Mutating a nanobody against 2,3-bisphosphoglycerate-dependent phosphoglycerate mutase

The target is 2,3-bisphosphoglycerate-dependent phosphoglycerate mutase: MLQKTSEKPRKSDNVLVLVRHGQSEWNRLNMFTGWKDVGLSEEGEAEAHRAGLLLKEEGLVFDSAFASTLKRAHNTLDIILGELGQGKLPTVKAAALNERDYGQLVGINKEEARKRFGADQVHVWQRSYDIAPPGGESLKDTAARVCPFFDRWIVPELQAGKNVIVVAHGNSLRSLIMELDKLTPEEVQDYSIATATPVIYRVKADGTLVEKRNLAA

The starting nanobody, numbered sequentially along the chain: EVQLVESGGGLVEAGGSLRLSCVASGLILGAFDMAWFRQVPGQEREFVSHISWDGGSTYYADSVKGRFTISRDNAKNAMYLQMNELKPDDTAVYYCAAGVIADGRLYDPSGSGFWGQGTQVTVSS

This is the structural model for those sequences.
Amino acid sequence: MLQKTSEKPRKSDNVLVLVRHGQSEWNRLNMFTGWKDVGLSEEGEAEAHRAGLLLKEEGLVFDSAFASTLKRAHNTLDIILGELGQGKLPTVKAAALNERDYGQLVGINKEEARKRFGADQVHVWQRSYDIAPPGGESLKDTAARVCPFFDRWIVPELQAGKNVIVVAHGNSLRSLIMELDKLTPEEVQDYSIATATPVIYRVKADGTLVEKRNLAA
Amino acid sequence: EVQLVESGGGLVEAGGSLRLSCVASGLILGAFDMAWFRQVPGQEREFVSHISWDGGSTYYADSVKGRFTISRDNAKNAMYLQMNELKPDDTAVYYCAAGVIADGRLYDPSGSGFWGQGTQVTVSS
């Protein structure tokens, strides 16, 4: 999936950078958000600026940029690109990269949800790979839209030697990283991504993703 | 495996109507912008209409404005094209496509979008 061998190798490596958006207002209020188009909190904006500075210190210049259609994600991307001096870089906004849809849980405070549905049930909906909240998506369902988009729109950019940044969400990125890191359903349940913490993959000249690191770690 | 399957084509007299459907398997259409294109053998593929992932924005080629209506039903994983007041010039193979709209067009710089196999529409005079 990540490697195609039909083309001439390019001479140098490039990078794929994945970033979960900065804290949203509903993250701050401990609420299930999904596709509700909630904006960044003040702290979320500050986190996005720090992520941009971290990437600037790495000396990274991006050729292609992708985000979800949700404003917390594309606003985080805009802030990062601003810090890099790349505010004019065209961006692609795709609903395929939107957060996991939490269905009937959207807009419910997580502590209140635990009281209404039971803590064990809420834990299953939050962490399970293939069990969806009512009217929503499992992580597997999220992957079914995120991974085809990545394969068809993002992988070609990487294979062309471009540096690519993708800003999306906690669960949408977990679904992608599960594929990229070959995590089992059990392993992905314990995997989490901090807000505005860049994850960098080095992409070899033959298109293979190697070396992964978190900048804030 | 991703498949987009068009249906609803056929032979119709000028002035008549047809409704095309595009149904997906292996892909959640509600996560993608969608479009209709058409092609007459020996000619370039012609844009017909597109609709945003949420149905909030639609756009039509001048040749079909006022006669064709694009719609989608994400619960059924489907997109539709209602074609009224059909003319012989509308005769073509109609294709559905899924992708992302950027700069007012379906963004497909490497031919990477998802495309159906097409359905024939023939309008007799």
């Amino acid at each position: 999936m990540l490697q195609k061998t039909s083309e001439k190798p390019r001479k140098s490596d490039n990078v794929l950078v994945l970033v979960r958006h900065g804290q949203s207002e509903w993250n701050r209020l401990n609420m299930f958000t999904g596709w509700k188009d909630v904006g960044l909190s003040e702290e979320g904006e500050a986190e996005a600026h720090r992520a941009g500075l971290l990437l600037k210190e790495e000396g990274l210049v991006f050729d292609s940029a992708f985000a979800s259609t949700l404003k917390r994600a594309h606003n985080t991307l805009d802030i990062i690109l601003g810090e890099l001096g790349q505010g004019k870089l065209p961006t692609v906004k795709a609903a395929a990269l939107n957060e996991r849809d939490y269905g009937q849980l959207v807009g419910i405070n997580k502590e209140e949800a635990r009281k209404r549905f039971g803590a064990d049930q809420v834990h299953v909906w939050q962490r399970s790979y293939d069990i969806a909240p009512p009217g929503g998506e499992s992580l597997k369902d999220t992957a079914a839209r995120v991974c085809p988009f990545f394969d068809r729109w993002i992988v070609p950019e990487l294979q062309a030697g471009k540096n690519v940044i993708v800003v999306a969400h906690g669960n949408s990125l977990r679904s992608l990283i599960m594929e990229l890191d070959k995590l089992t359903p059990e392993e992905v349940q314990d995997y989490s991504i901090a807000t505005a913490t860049p994850v960098i993959y080095r992409v070899k000249a033959d298109g293979t993703l190697v070396e992964k690191r978190n900048l804030a770690a | 495996e991703v498949q987009l399957v068009e249906s609803g084509g056929g032979l119709v007299e000028a002035g008549g109507s047809l409704r095309l459907s595009c149904v997906a398997s292996g892909l959640i259409l509600g996560a993608f912008d969608m479009a209709w294109f058409r092609q007459v053998p020996g000619q370039e593929r012609e844009f017909v209409s597109h609709i945003s992932w949420d149905g909030g924005s639609t756009y039509y080629a001048d040749s079909v404005k006022g006669r064709f209506t694009i719609s989608r039903d994400n619960a059924k994983n489907a997109m539709y094209l209602q074609m009224n007041e059909l003319k012989p010039d509308d005769t073509a193979v109609y294709y559905c496509a899924a992708g992302v709209i950027a700069d007012g067009r379906l963004y497909d710089p490497s031919g990477s979008g998802f495309w159906g196999q097409g359905t024939q529409v023939t309008v007799s005079s």

All structures and outcomes here are computed predictions, and none is an experimental measurement.

Step 1. Mutating the binder's Trp53 to Met, in CDR2, makes predicted affinity fall sharply against the starting design, which remains the reference. The tryptophan lies against target Trp35, Thr69 and Ala95, whereas the methionine variant cannot be placed reliably on the target. A thin, flexible chain is probably a poor substitute for the broad indole ring.

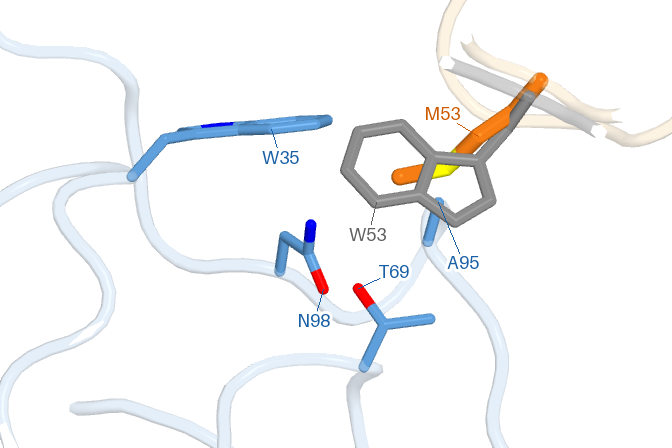
Binder Trp53 to Met near target Trp35, Thr69, Ala95 and Asn98, with the old side chain gray, the new one orange and target residues blue. Dashes in these pictures mark polar contacts in a single prediction; some don't hold up in repeat predictions, and the text doesn't count them.

Step 2. With Ala31 to Ile in the binder's CDR1, the modelled interface deteriorates badly. Ala31 forms a backbone-to-backbone hydrogen bond with target Ala96 and nestles against that residue and Arg145. The variant has no dependable binding geometry. With the main chains so close, there may be too little room for a branched side chain.

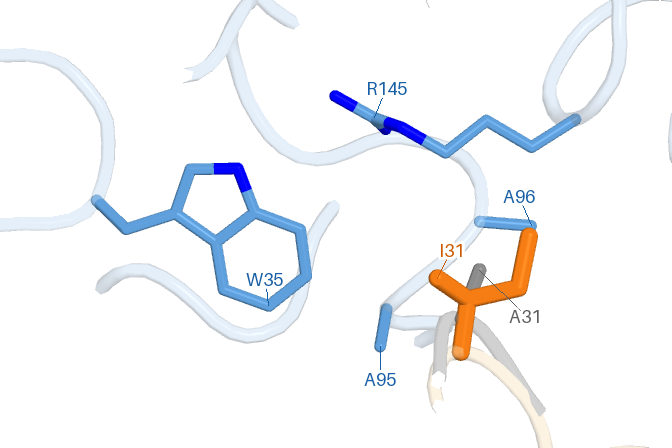
Binder Ala31 to Ile, with target Trp35, Ala95, Ala96 and Arg145.

Step 3. Val100 to Pro, in the binder's CDR3, outperforms the reference in silico and is carried forward. Valine contacts target Val92, Ala94 and Phe149. Proline keeps these and also reaches Trp153, although binder Ser112 stops packing against target Arg152. The compact ring plausibly fits this hydrophobic patch better, and it may also stiffen the loop.

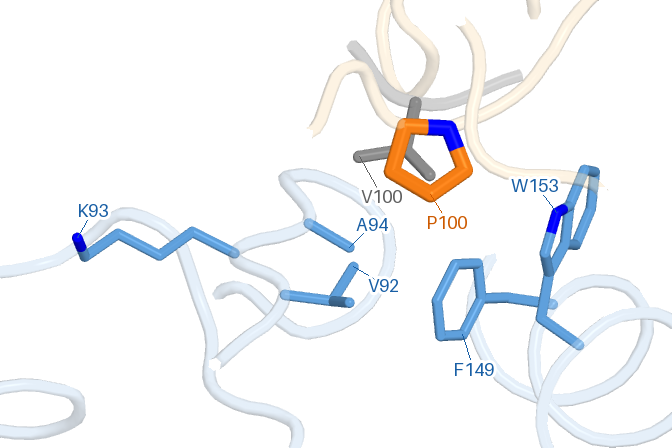
Binder Val100 to Pro among target Val92, Lys93, Ala94, Phe149 and Trp153.

Step 4. Predicted affinity falls far below the new reference when the binder's CDR1 takes Phe32 to Ser. The phenyl ring rests against target Ala96, Phe149 and Trp153, and without it no convincing complex emerges. Serine is small and polar, so it presumably cannot cover this largely aromatic surface.

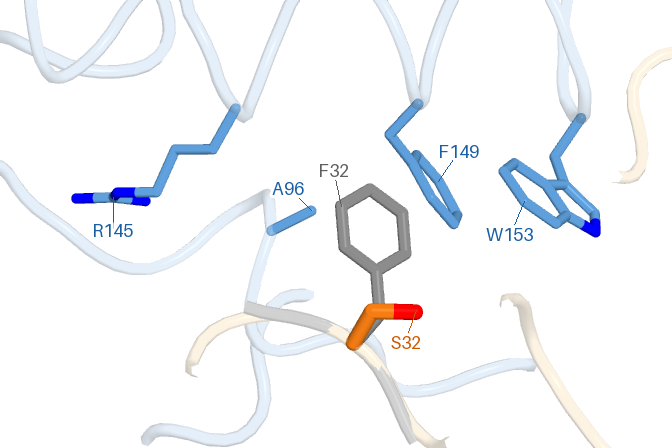
Binder Phe32 to Ser, overlaid on the earlier design's pose, with target Ala96, Arg145, Phe149 and Trp153.

Step 5. The binder's CDR3 receives both Pro100 to Asp and Pro109 to Lys, and the variant underperforms by a wide margin in silico. Pro100 sits against target Val92, Ala94, Phe149 and Trp153, while Pro109 only grazes target Glu157. The variant's placement is too uncertain to read new contacts. Burying a carboxylate in a hydrophobic patch is usually costly, but the effects of the two mutations cannot be separated.

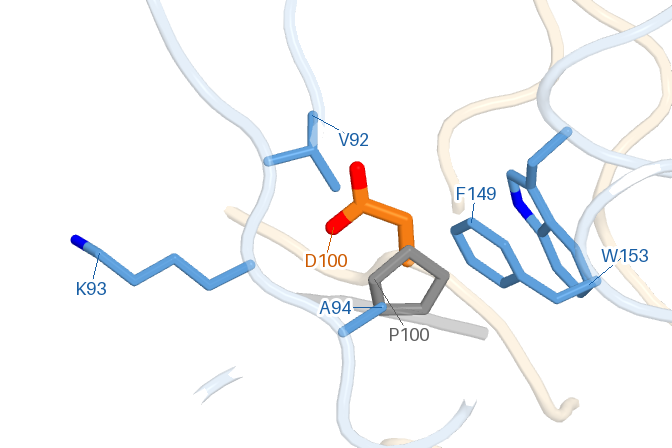
Binder Pro100 to Asp, overlaid on the earlier design's pose, with target Val92, Ala94, Phe149 and Trp153.

Step 6. Combining Phe32 to Leu in CDR1 with Trp53 to Met in CDR2 makes the modelled interface deteriorate severely. The binder gives up the ring that meets target Ala96, Phe149 and Trp153 and the one that meets Trp35, Thr69 and Ala95, and no trustworthy pose remains. Met53 is already damaging alone in step 1, so this says little about leucine itself.

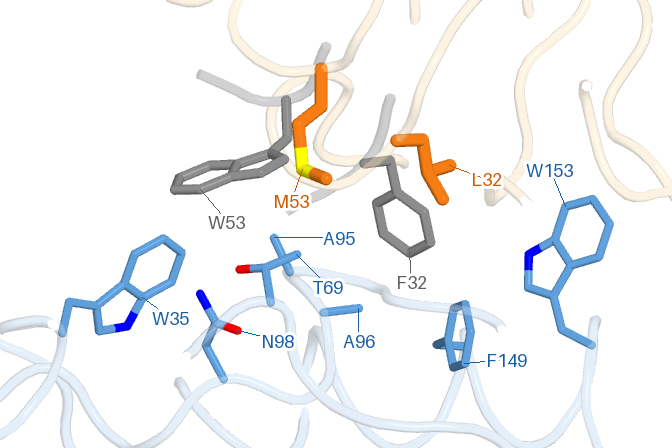
Binder Phe32 to Leu and Trp53 to Met, with target Trp35, Thr69, Ala95, Ala96, Phe149 and Trp153.

Step 7. Asp108 to Asn and Ser112 to Ala, both in the binder's CDR3, bring a steep fall in predicted affinity. Asp108 only brushes target Trp153, and Asn108 has no consistent partner. Ser112 hydrogen-bonds with target Arg152, whereas Ala112 merely skims Arg152 and Trp153. Binder Trp53 also loses its packing against target Thr69, as do binder Pro100 and Tyr107 against Val92. The missing hydrogen bonds are a plausible cause, though neither mutation is tested alone.

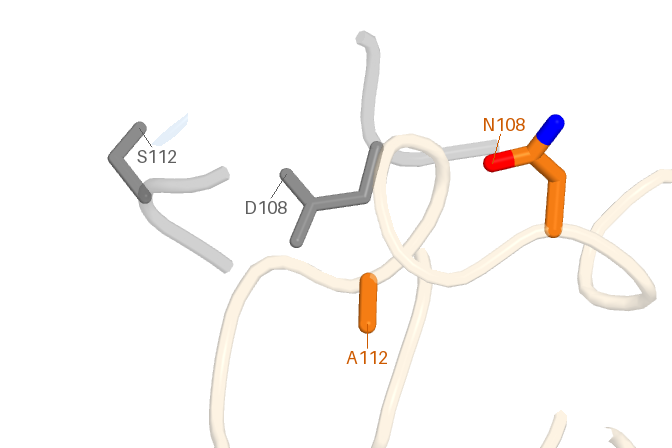
Binder Asp108 to Asn and Ser112 to Ala, with the old binder overlaid on the new pose and no target residue near enough to draw.

Step 8. Phe114 to Gln, late in the binder's CDR3, heavily underperforms the reference in silico. Phenylalanine touches target Arg152 and Trp153, while glutamine keeps only Arg152, and binder Ser112 loses its backbone hydrogen bond to that arginine. Binder Tyr107 gains a hydrogen bond to target Glu157, and binder Pro109 settles against Trp153 and Pro156, but these do not compensate. The ring may help hold this end of the loop in place.

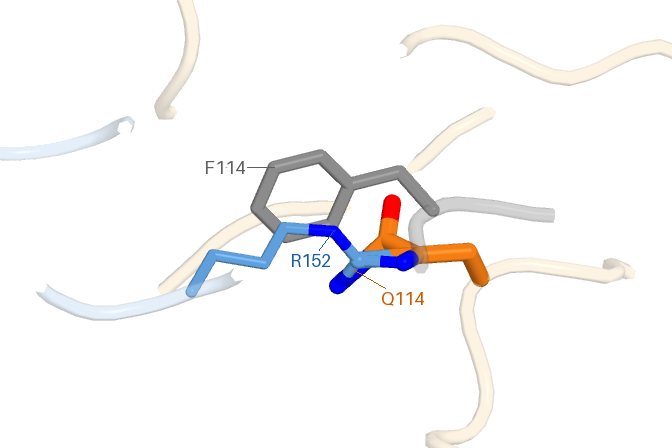
Binder Phe114 to Gln beside target Arg152, with the old binder overlaid on the new pose.

Step 9. At the same binder position, Phe114 to Tyr makes predicted affinity rise, and it joins Pro100 in the reference. Tyrosine lies against target Arg152 and Trp153 just as phenylalanine does, consistent with an aromatic ring suiting the flat guanidinium and indole groups. No new hydrogen bond appears, and binder Phe32 loses contact with target Ala96, so the contacts do not explain the gain.

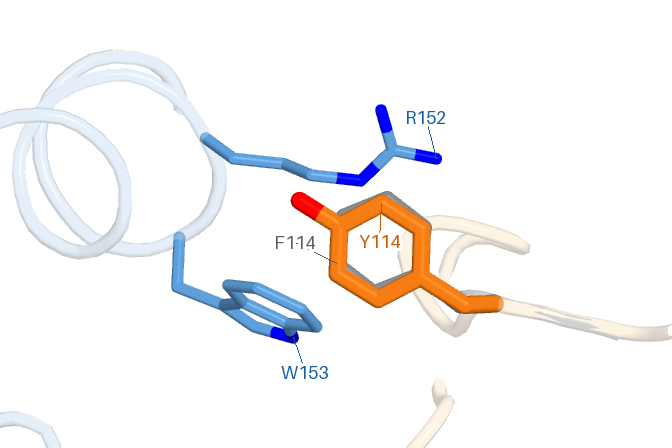
Binder Phe114 to Tyr beside target Arg152 and Trp153, with the old binder overlaid on the new pose.

Step 10. The binder takes Ala31 to Phe in CDR1 and Pro100 to Val in CDR3, and the modelled interface deteriorates greatly. Phe31 adds contact with target Trp35 but lacks the backbone hydrogen bond to Ala96. Val100 keeps target Val92 and Phe149 while losing Ala94 and Trp153. Despite some new hydrogen bonds elsewhere, those from binder Trp53 to target Thr69 and from binder Ile101 to target Lys93 disappear. Bulk at 31 may push the chains apart, but undoing step 3 could also contribute.

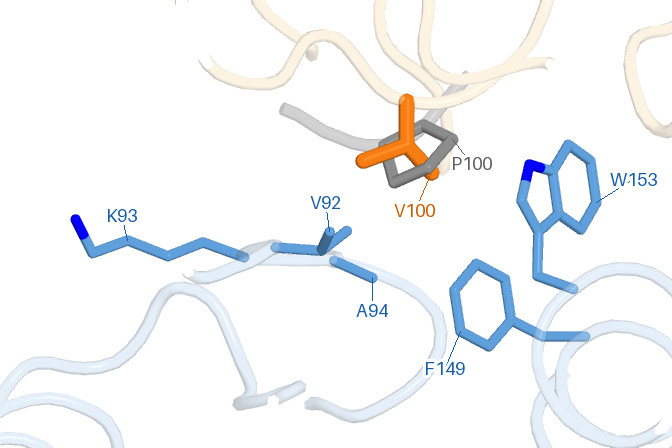
Binder Pro100 to Val among target Val92, Lys93, Ala94, Phe149 and Trp153.

Step 11. After Trp53 to Gln in the binder's CDR2, predicted affinity falls a long way. In the reference, tryptophan covers target Trp35, Thr69 and Ala95 and hydrogen-bonds to Thr69. Glutamine still reaches Trp35 and Ala95 but loses Thr69 entirely. Together with methionine in step 1, this suggests that a flexible chain, polar or not, struggles to match the indole's shape.

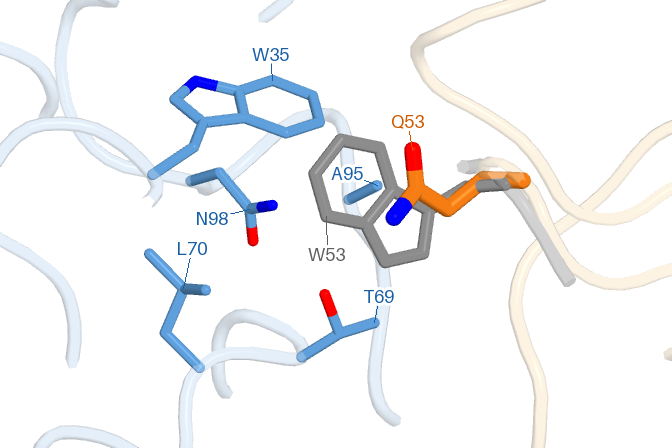
Binder Trp53 to Gln, with target Trp35, Thr69, Leu70, Ala95 and Asn98.

Step 12. Tyr114 to Asn in the binder's CDR3 underperforms drastically in silico. Asparagine hydrogen-bonds to target Arg152 but gives up the ring's packing against Arg152 and Trp153. As in step 8, the backbone hydrogen bond from binder Ser112 to Arg152 also goes. A new polar contact appears to be worth less here than what the ring supports.

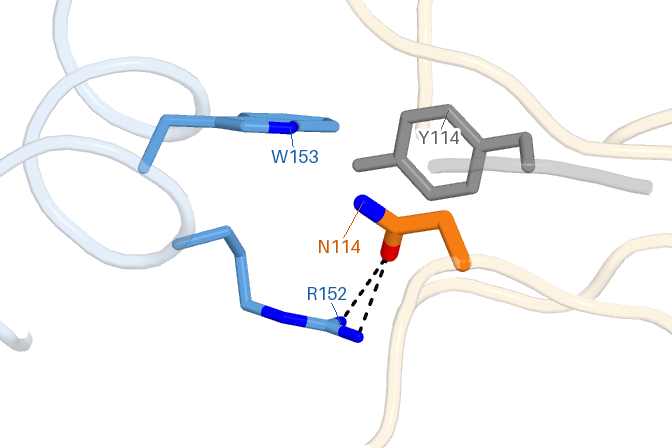
Binder Tyr114 to Asn beside target Arg152 and Trp153.

Step 13. Gly99 to Ser and Pro100 to Glu alter neighbouring residues in the binder's CDR3, and the modelled interface deteriorates sharply. Gly99 has only glancing contact with target Trp153, while Pro100 occupies the Val92, Ala94, Phe149 and Trp153 patch. The variant finds no well-defined position. As in step 5, an acid facing hydrophobic residues is a reasonable suspect, but the serine may matter too.

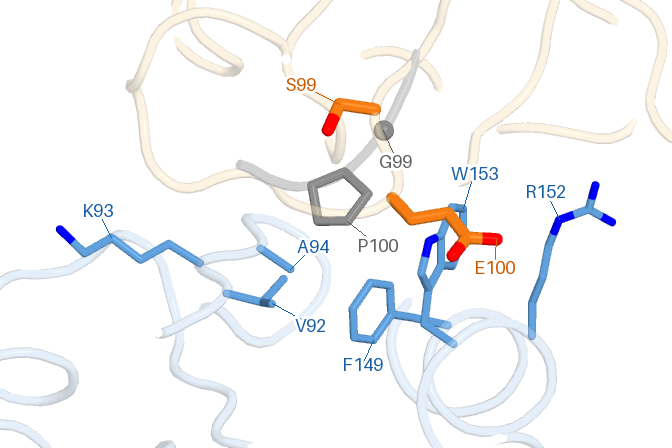
Binder Gly99 to Ser and Pro100 to Glu, overlaid on the earlier design's pose, with target Val92, Ala94, Phe149, Arg152 and Trp153.

Step 14. Pairing Ala102 to Pro with Tyr114 to Glu in the binder's CDR3 produces a large fall in predicted affinity. Ala102 rests on target Val92, whereas Pro102 hardly reaches Thr91. Glu114 keeps contact with target Arg152 and Trp153 and adds a salt bridge to Arg152, and binder Asp103 gains a backbone hydrogen bond with target Thr91. However, binder Pro100 loses Ala94, Tyr107 loses Val92, and Ser112 loses its backbone bond to Arg152. The loop's overall fit seems to outweigh the salt bridge, and either mutation could disturb it.

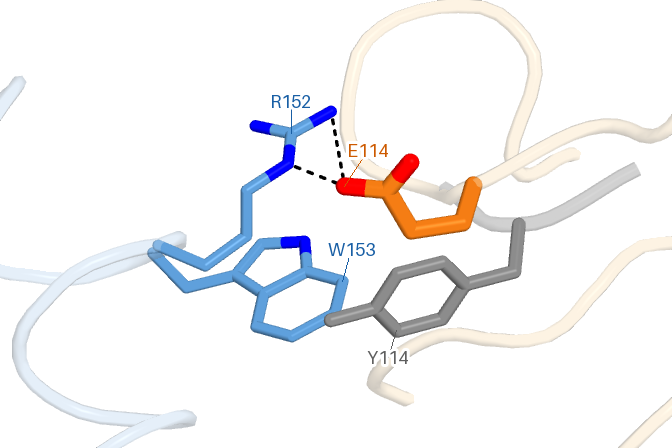
Binder Tyr114 to Glu beside target Arg152 and Trp153.

Step 15. Gly99 to Asn, alone in the binder's CDR3, greatly underperforms the reference in silico. Glycine scarcely meets target Trp153, and the variant cannot be positioned with confidence, so direct contacts explain little. The loop may need a backbone conformation that favors glycine, or it may have no space for a side chain.

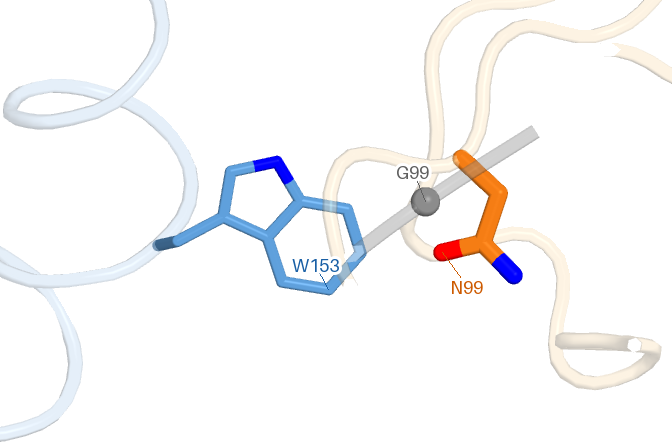
Binder Gly99 to Asn near target Trp153.

Step 16. With Gly30 to Arg and Phe32 to Tyr in the binder's CDR1, the modelled interface improves, and both enter the reference. Gly30 only brushes target Ala95, while Arg30 lies against Trp35 and forms a salt bridge with Glu137, though it also approaches the like-charged Arg145. Binder Phe32 by now contacts target Trp153, and Tyr32 contacts Phe149 instead. Arginine's added reach is an attractive explanation, but neither mutation can be credited separately.

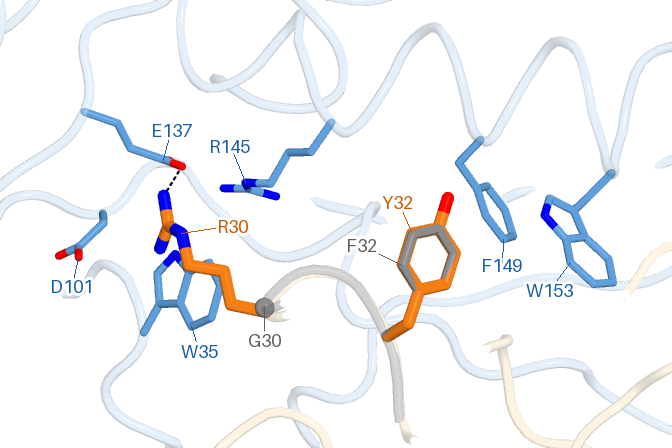
Binder Gly30 to Arg and Phe32 to Tyr, with target Trp35, Glu137, Arg145, Phe149 and Trp153.

Step 17. Mutating the binder's Tyr32 to Ile in CDR1 makes predicted affinity fall steeply, so tyrosine stays. Isoleucine touches target Trp153 in place of Phe149. Binder Tyr107 gains interactions with target Phe66, Trp153 and Glu157, but binder Pro100 loses Ala94 and Ile101 loses its backbone pairing with Lys93. An aromatic ring at 32 may help seat the neighbouring CDR3, which would also fit the serine and leucine variants.

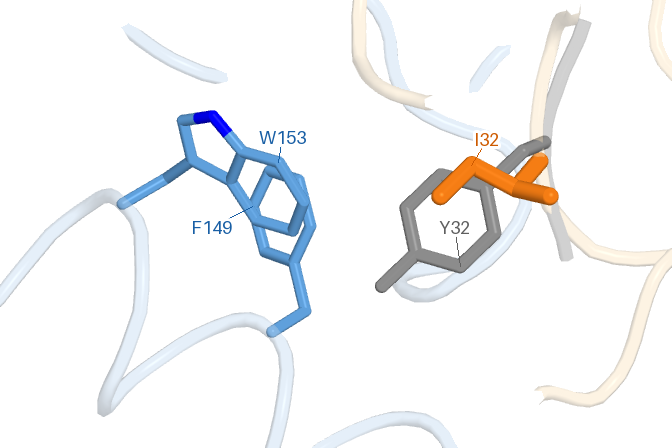
Binder Tyr32 to Ile beside target Phe149 and Trp153.

The best design is the one from step 16, which carries Gly30 to Arg, Phe32 to Tyr, Val100 to Pro and Phe114 to Tyr. It far outperforms the starting nanobody in silico, and its interface is predicted with confidence.

Its sequence: EVQLVESGGGLVEAGGSLRLSCVASGLILRAYDMAWFRQVPGQEREFVSHISWDGGSTYYADSVKGRFTISRDNAKNAMYLQMNELKPDDTAVYYCAAGPIADGRLYDPSGSGYWGQGTQVTVSS

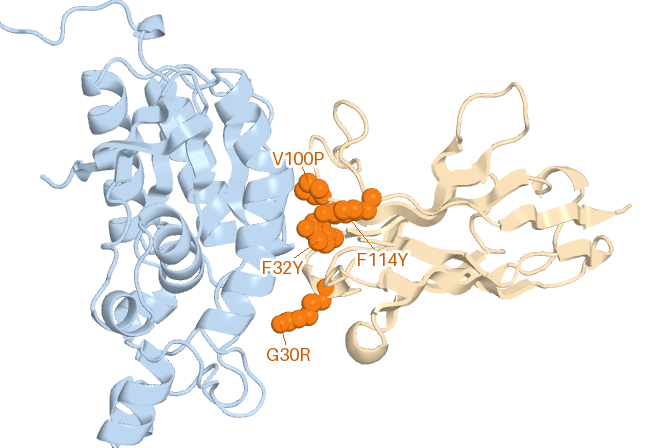
The whole final complex, with the target pale blue, the binder pale orange and the side chains that differ from the start as orange spheres.

For this target, the predictions favor a binder that covers the hydrophobic patch of Val92, Ala94, Phe149 and Trp153. Proline at binder position 100 does this best among the residues tried, supported by Ala102 and Tyr107. They also favor aromatic rings on the binder: tryptophan at 53 against target Trp35, Thr69 and Ala95, tyrosine or phenylalanine at 32 near Phe149, and tyrosine ahead of phenylalanine at 114 against Arg152. Binder Arg30, reaching target Glu137, is favored at least in company with Tyr32.

The predictions also favor preserving the backbone hydrogen bonds from binder Ala31, Ile101 and Ser112 to target Ala96, Lys93 and Arg152, respectively. On the binder, they argue against enlarging Ala31 or Gly99, against trading the aromatic rings for aliphatic or polar chains, even to gain a hydrogen bond, and, on the evidence of paired mutations only, against an acidic side chain at position 100.